Editing a minibinder against a Chitinophaga SRPBCC domain-containing protein

The target, possibly a single domain of this protein, is: MPFNTPEYGETFCRSVCRDTSSPAIVWEVLTHPELNLQWIHEWWPEVVELKSEWKTGGPVQWLLANEVAGAEGRVFISNPPSLLSFSFKTEEDKQEDITYKLEEIDCGTRLSVSVGDFADSEDHIACFPGAVVAWSKSLPKIKELSEQHIVQL

The starting 66-residue binder is: MIIELKVMLEFDHIGLEAEIVVKGNKEVEIILKQVLENEDGKEVYTFIVKNEEDLKEALSKLVIVQ

Computed backbone of the complex, before any changes:
Amino acid sequence: MPFNTPEYGETFCRSVCRDTSSPAIVWEVLTHPELNLQWIHEWWPEVVELKSEWKTGGPVQWLLANEVAGAEGRVFISNPPSLLSFSFKTEEDKQEDITYKLEEIDCGTRLSVSVGDFADSEDHIACFPGAVVAWSKSLPKIKELSEQHIVQL
Amino acid sequence: MIIELKVMLEFDHIGLEAEIVVKGNKEVEIILKQVLENEDGKEVYTFIVKNEEDLKEALSKLVIVQ
């Protein structure tokens, strides 16, 4: 019965709505202030503003309600929509490097995030648990926002 | 969309790694790995975590600062 073959269950057509977000859409979710704040708030609700033009060599800041930078960094590389790398520092001696790689795939985008190395002090070992928790909360939201953006087009 | 993340730290004789893969709406799978290097080899501890309740416990057991 060709009508009931496993090939029909394996075709990509049945999964089109799962993964149509382009790298450009995902880039906007990661970097646009209003979108970035939505996924950052999953673990850091006190942030009120993201300030950056996301240009290579330029600054990035996440500001708290009293206009104090809660985190700040420098952009190492910004090649939209495929590669963004920057430092993320929340306290004088606690810095982590973050890299986003966005690759177009048949079903949308693969986002690969690298965090670390935290290589400059023993104190960064203590930050590892917090980083894992924060990203475990943010990543599902990034996916949701990326896919909602496609649906709303 | 496929999302995967790796957090990595190497300091002295300790390596820490977490791989996070988004499995679905609000679901993640986390593979935690601690590598301790000694003169004759490596001790590797691996934990697979699928919920938030177990995540904090697993994390509390990973790092021994010397």

The binder's first strand runs alongside target residues T109 to V115, pairing backbone to backbone. Its side chains, with those of the second strand and a helix, cover a largely hydrophobic target surface that includes F118, I125, F128, V132, W135 and L139. Residues numbered above 66 belong to the target, and lower numbers are the binder's unless stated otherwise.

All structures and outcomes here are computed by a model, and none is measured in an assay. Each trial is compared with the baseline, the best design up to that point.

1. What happens with I2L/K6W, both in the first strand? The pair is predicted to be severely damaging. I2 lies against I105 and R110 and bonds to the backbone of T109 and L111, whereas L2 only grazes the target. W6 pairs with L111 and V113 instead of V113 and V115, suggesting that the strand has slipped out of register. Either edit could be responsible.

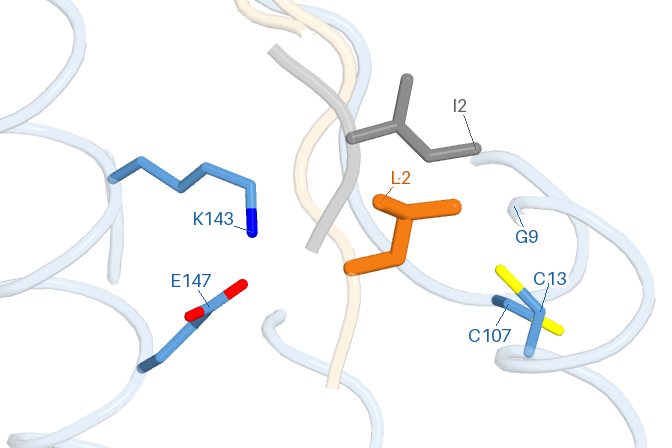
I2L near target G9, C13 and C107, with the old binder laid onto the new pose; the old side chain is gray, the new one orange and the target's residues blue. These views use one predicted model apiece and draw its polar contacts as dashes; a bond that most other predictions lack is treated as absent in the text.

2. How does L59M/V65H, in the helix and the tail, fare? It is predicted to be tolerated, with no real gain. Methionine keeps leucine's hydrophobic contact with F128 and P129 but loses V132. Position 65 has no lasting hold on the target with either side chain. The starting design remains the baseline.

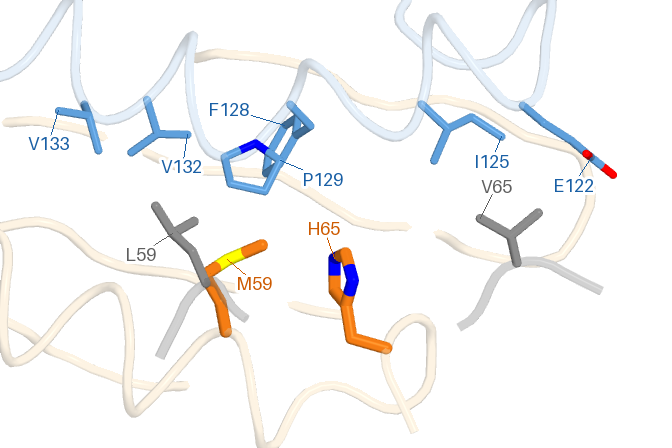
L59M/V65H, with target E122, I125, F128, P129 and V132.

3. What about L9A/V22I, which shrinks one side chain and enlarges another? The predicted effect is strongly positive, and this becomes the baseline. In the first strand, A9 keeps F118 and I125 and trades H124 for F128. In the second, I22 meets L139, P140 and K143, as valine does. V7 also reaches V132, and M1 gains a hydrogen bond to E147. A smaller residue at 9 may let the strand settle better, though the extra carbon at 22 could contribute too.

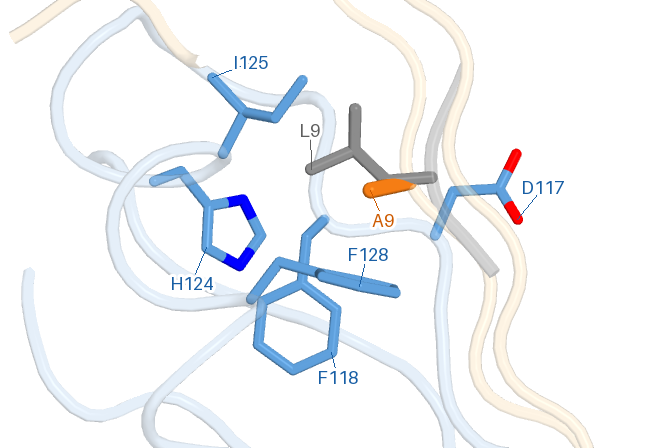
L9A, with target F118, H124, I125 and F128.

4. Where do three aromatic edits, K6W/V7F/L16F, lead? Together they are predicted to be highly damaging. W6 keeps its backbone bonds, F16 keeps I125 and F128, and F7 adds A131 and W135 to valine's contacts. Elsewhere, E10 loses its backbone pairing with F118, and A18 loses V132. The added bulk may disturb the neighbours, so touching more of the target need not mean fitting it better.

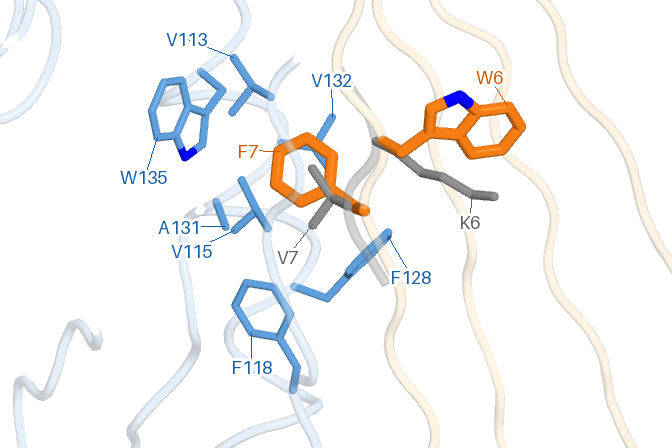
V7F and K6W, with target V113, V115, F118, F128 and W135.

5. What does M8K/V65I do? The predicted effect is neutral, so the baseline stands. Position 8 bonds to V115 and F118 through its backbone, which lysine can do as well as methionine. In the tail, isoleucine rests against E122 just as valine does on this baseline.

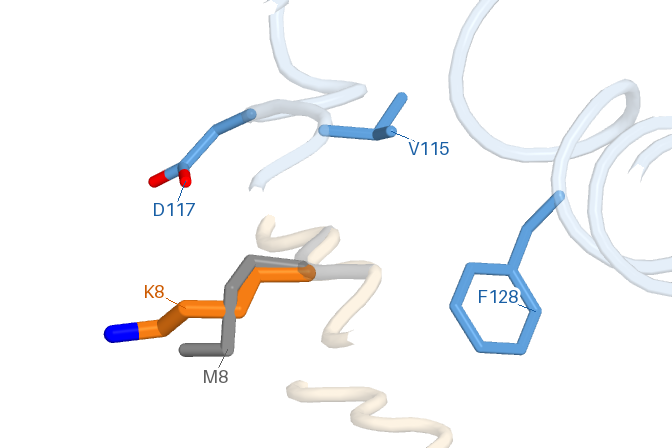
M8K, with target V115, D117 and F128.

6. How does the binder respond to E4Y/V65K? These edits are predicted to be tolerated and are not kept. Tyrosine gives up E4's salt bridge to R110, but still lies against that arginine and retains the backbone bonds to L111 and V113. K65 merely brushes E122. The salt bridge appears dispensable while the strands stay paired.

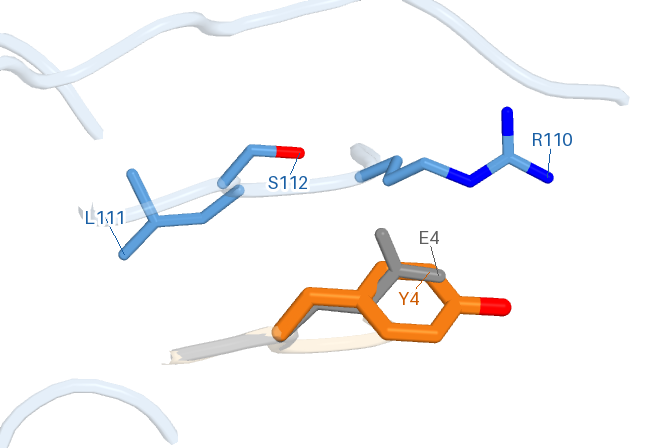
E4Y, with target R110, L111 and S112.

7. What follows from V7P/I20Q/I64V? The predicted effect is large and negative. P7 loses the hydrophobic patch of V115, F118, F128 and V132, and V64 leaves I125 and P129. The binder docks differently, with Q20 of the second strand, where isoleucine touches S136, now pairing with target R14 and V16. Proline lacks a backbone NH and suits strands poorly, making it a plausible but unproven culprit.

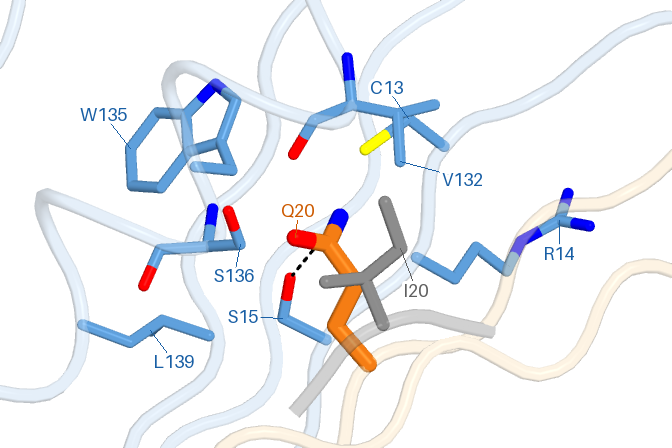
I20Q, with target R14, S15, V132, W135 and S136, the old binder laid onto the new pose.

8. And what of I2G/M8Y/L16Y? This set is predicted to be very damaging. Glycine has no side chain to lay against I105 and R110, and the backbone bonds at position 2 disappear too. Y8 and E10 no longer pair with F118, while Y16 keeps F128 but loses I125. The binder moves, and its first strand seems to loosen at both ends.

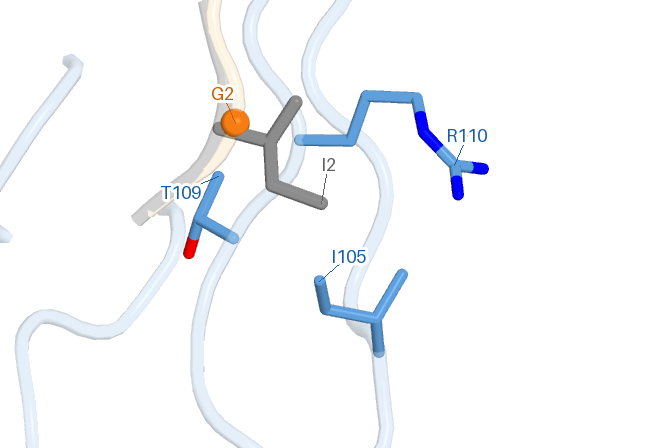
I2G, with target I105, T109 and R110.

9. What is the result of I2D/F11Y, at opposite ends of the first strand? The pair is predicted to be advantageous and becomes the baseline. D2 preserves isoleucine's backbone bonds and its contacts with I105 and R110, while Y11 covers S121, E122 and I125 as phenylalanine does. An acid near R110 and a hydroxyl near polar residues are both chemically reasonable, but the nearly unchanged contacts do not explain the gain.

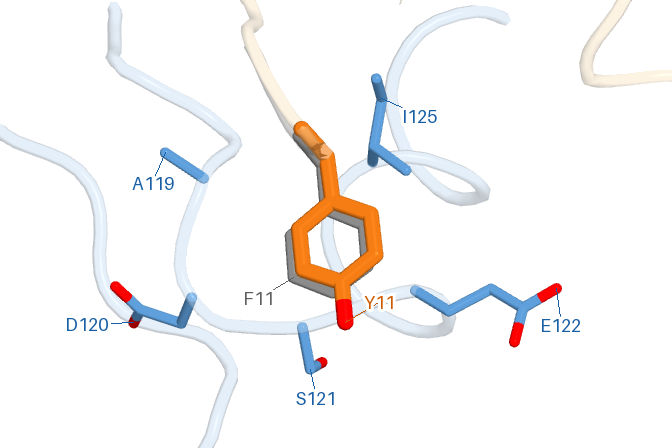
F11Y, with target S121, E122 and I125.

10. Where does D2S/L5Q take the design? Its predicted effect is sharply negative. The binder adopts another pose, in which neither edited residue holds the target. L5 normally sits among V113, W135 and L139, where a polar amide would lack good hydrogen-bond partners. That is a likely cause, though serine at 2 may share the blame.

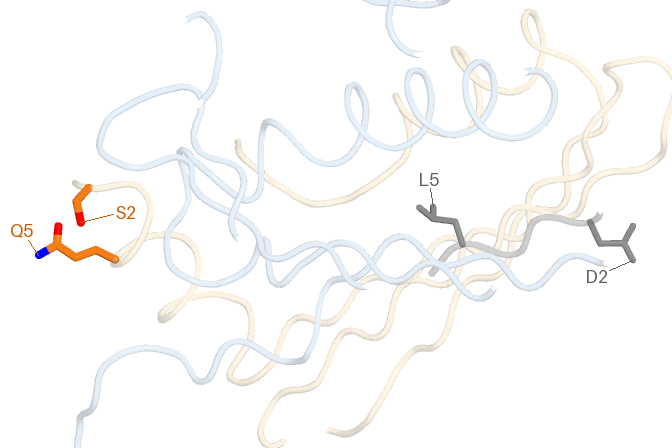
D2S/L5Q, with the old binder laid onto the new pose and no target residue close enough to draw.

11. What comes of the charge reversals D2K/E10K? They are predicted to be tolerated, leaving the baseline in place. Both positions keep their backbone bonds. K2 brings a positive charge close to R110, while K10 removes the like-charge pairing of E10 with D117. The two effects may cancel, or charge may matter little at these positions.

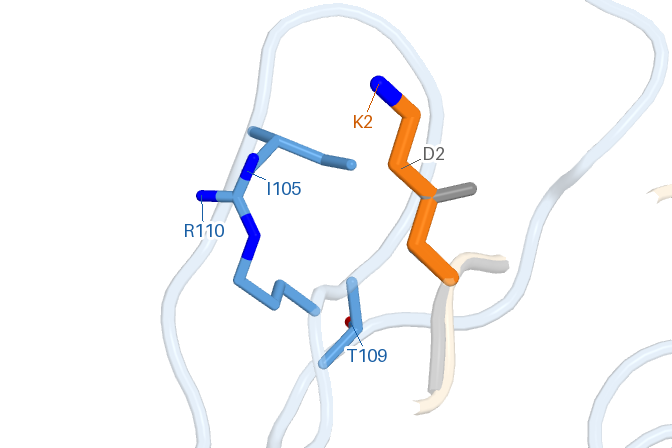
D2K, with target I105, T109 and R110.

12. How does Y11F/I22L compare? The predicted effect is negligible, and neither edit is retained. F11 meets S121, E122 and I125 as tyrosine does, and L22 takes isoleucine's place against L139, P140 and K143. Neither the hydroxyl at 11 nor the exact branching at 22 appears essential.

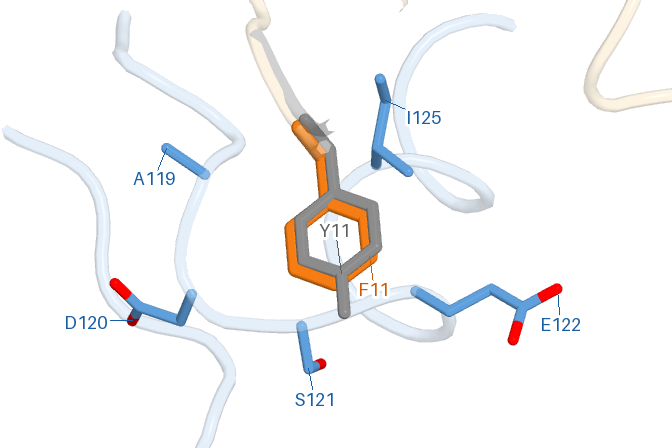
Y11F, with target S121, E122 and I125.

13. What does the model make of E4D/V7L/V49A? The combination is predicted to be advantageous, and all three edits enter the baseline. L7 keeps valine's contacts and extends to A131, while L5 gains V115. The shorter D4 loses the R110 salt bridge but stays backbone-paired, and position 49, in the fourth strand, has no regular target contact before or after. Leucine may fill the hydrophobic patch better without the bulk of a ring, though its effect is not isolated.

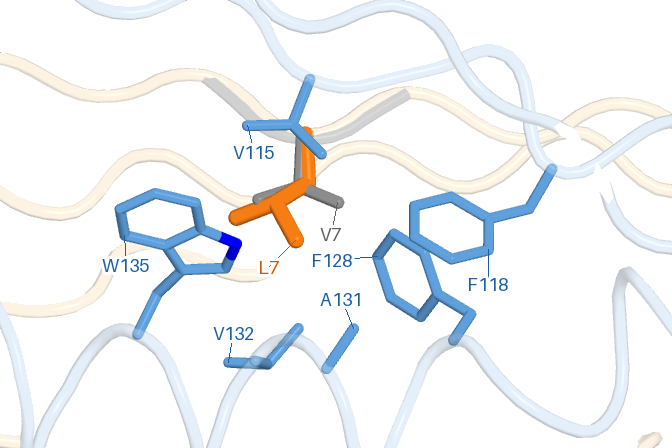
V7L, with target V115, F118, F128, A131 and V132.

14. What happens under M8G/E17Q? The edits are predicted to be tolerated, so the baseline is unchanged. Even glycine maintains the bonds from position 8 to V115 and F118, although neighbouring L7 loses touch with F118. In the second strand, residue 17 only skims F128, whether acid or amide. Both side chains seem to add little to the interface.

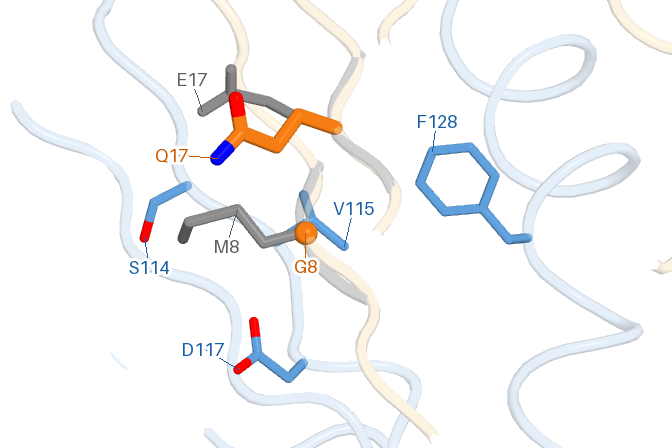
M8G/E17Q, with target S114, V115, D117 and F128.

15. How do two phenylalanines, L5F/E10F, fare in the first strand? They are predicted to be severely damaging. Position 5 loses V113, V115, W135 and L139, and position 10 loses its backbone bond to F118. The binder moves, and its second strand pairs with target G9, F12 and R14. Phenylalanine is hydrophobic like leucine, so any fault at 5 probably lies in its shape, but F10 cannot be cleared.

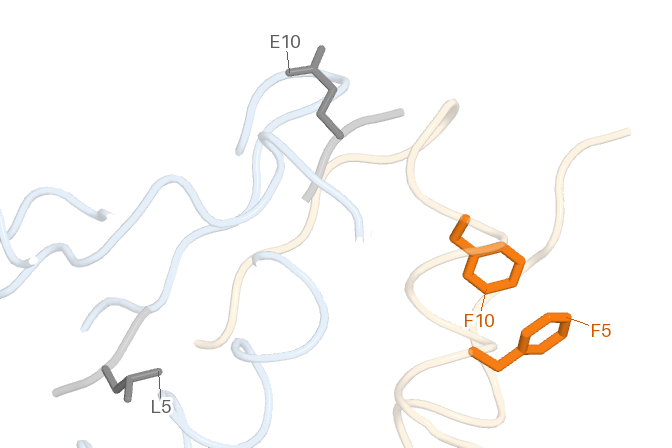
L5F/E10F, with the old binder laid onto the new pose and no target residue near enough to show.

16. What is the effect of D2K/A9K/I64E? It is predicted to be strongly negative. In a different docking arrangement, K9 forms a salt bridge with E122 in place of alanine's contacts with F118, I125 and F128. K2 comes off the target strand, and E64 leaves I125 and P129. Since D2K is part of a tolerated pair in trial 11, suspicion falls on the charges placed at the hydrophobic positions 9 and 64.

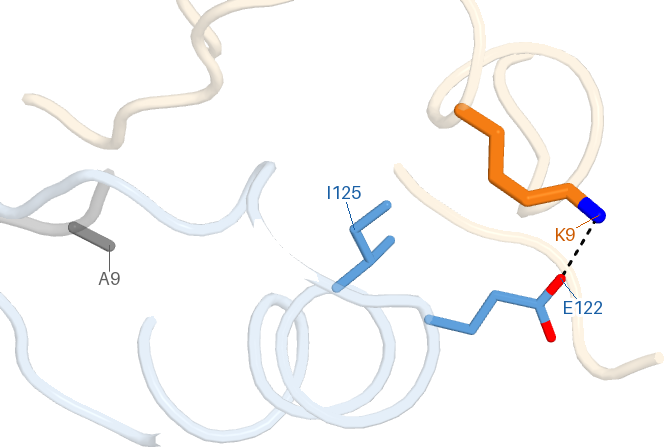
A9K, with target E122 and I125, the old binder laid onto the new pose.

17. What does L5Q/I22R bring? The predicted effect is heavily negative. The binder sits differently, and Q5 again loses leucine's hydrophobic neighbours. R22 gives up L139 and P140, touching target C17 and lying close to the like-charged K143. Both a polar residue at 5 and repulsion at 22 could contribute.

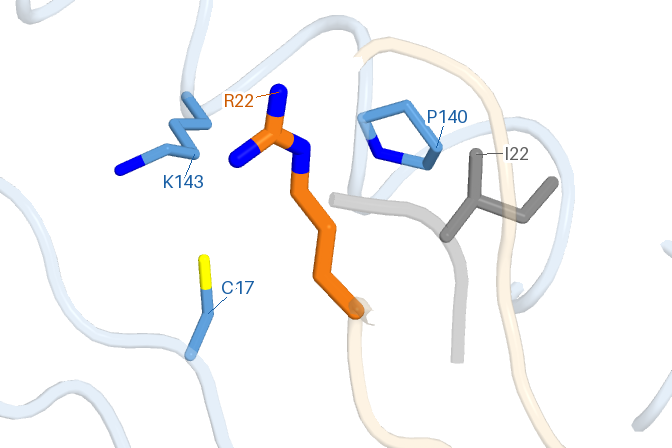
I22R, with target C17, P140 and K143, the old binder laid onto the new pose.

The best design overall comes from trial 13 and carries I2D/E4D/V7L/L9A/F11Y/V22I/V49A. It is predicted to be a large improvement on the start, with a confidently modelled interface.

Its sequence is: MDIDLKLMAEYDHIGLEAEIVIKGNKEVEIILKQVLENEDGKEVYTFIAKNEEDLKEALSKLVIVQ

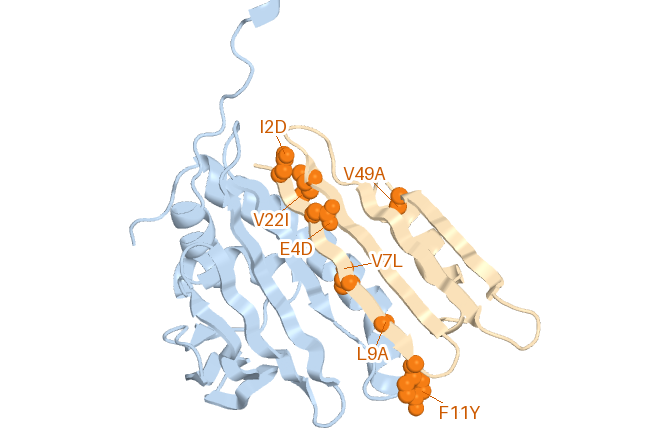
The whole final complex, with the target pale blue, the binder pale orange and the side chains that differ from the start as orange spheres.

What, then, does this target want? The predictions favor a first strand that pairs with the target backbone from T109 to F118 through binder positions 2, 4, 6, 8 and 10. Side chains there have some freedom: 2 accepts isoleucine, aspartate or lysine, 4 needs no salt bridge, and 8 accepts lysine or glycine.

The intervening positions supply the hydrophobic fit. The favored pattern is leucine at 5 against V113, W135 and L139, a medium aliphatic residue at 7 against F128 and V132, alanine at 9, and an aromatic ring at 11 over I125. Leucine at 16, isoleucine at 20, isoleucine or leucine at 22, and isoleucine at 64 extend the cover along the target's helical surface.

The predictions disfavor designs with glutamine or phenylalanine at 5, tryptophan at 6, proline or phenylalanine at 7, glycine at 2, or polar and charged residues at 9, 20, 22 and 64. Each of these appears only alongside other edits, so the warnings apply most firmly to the combinations tried.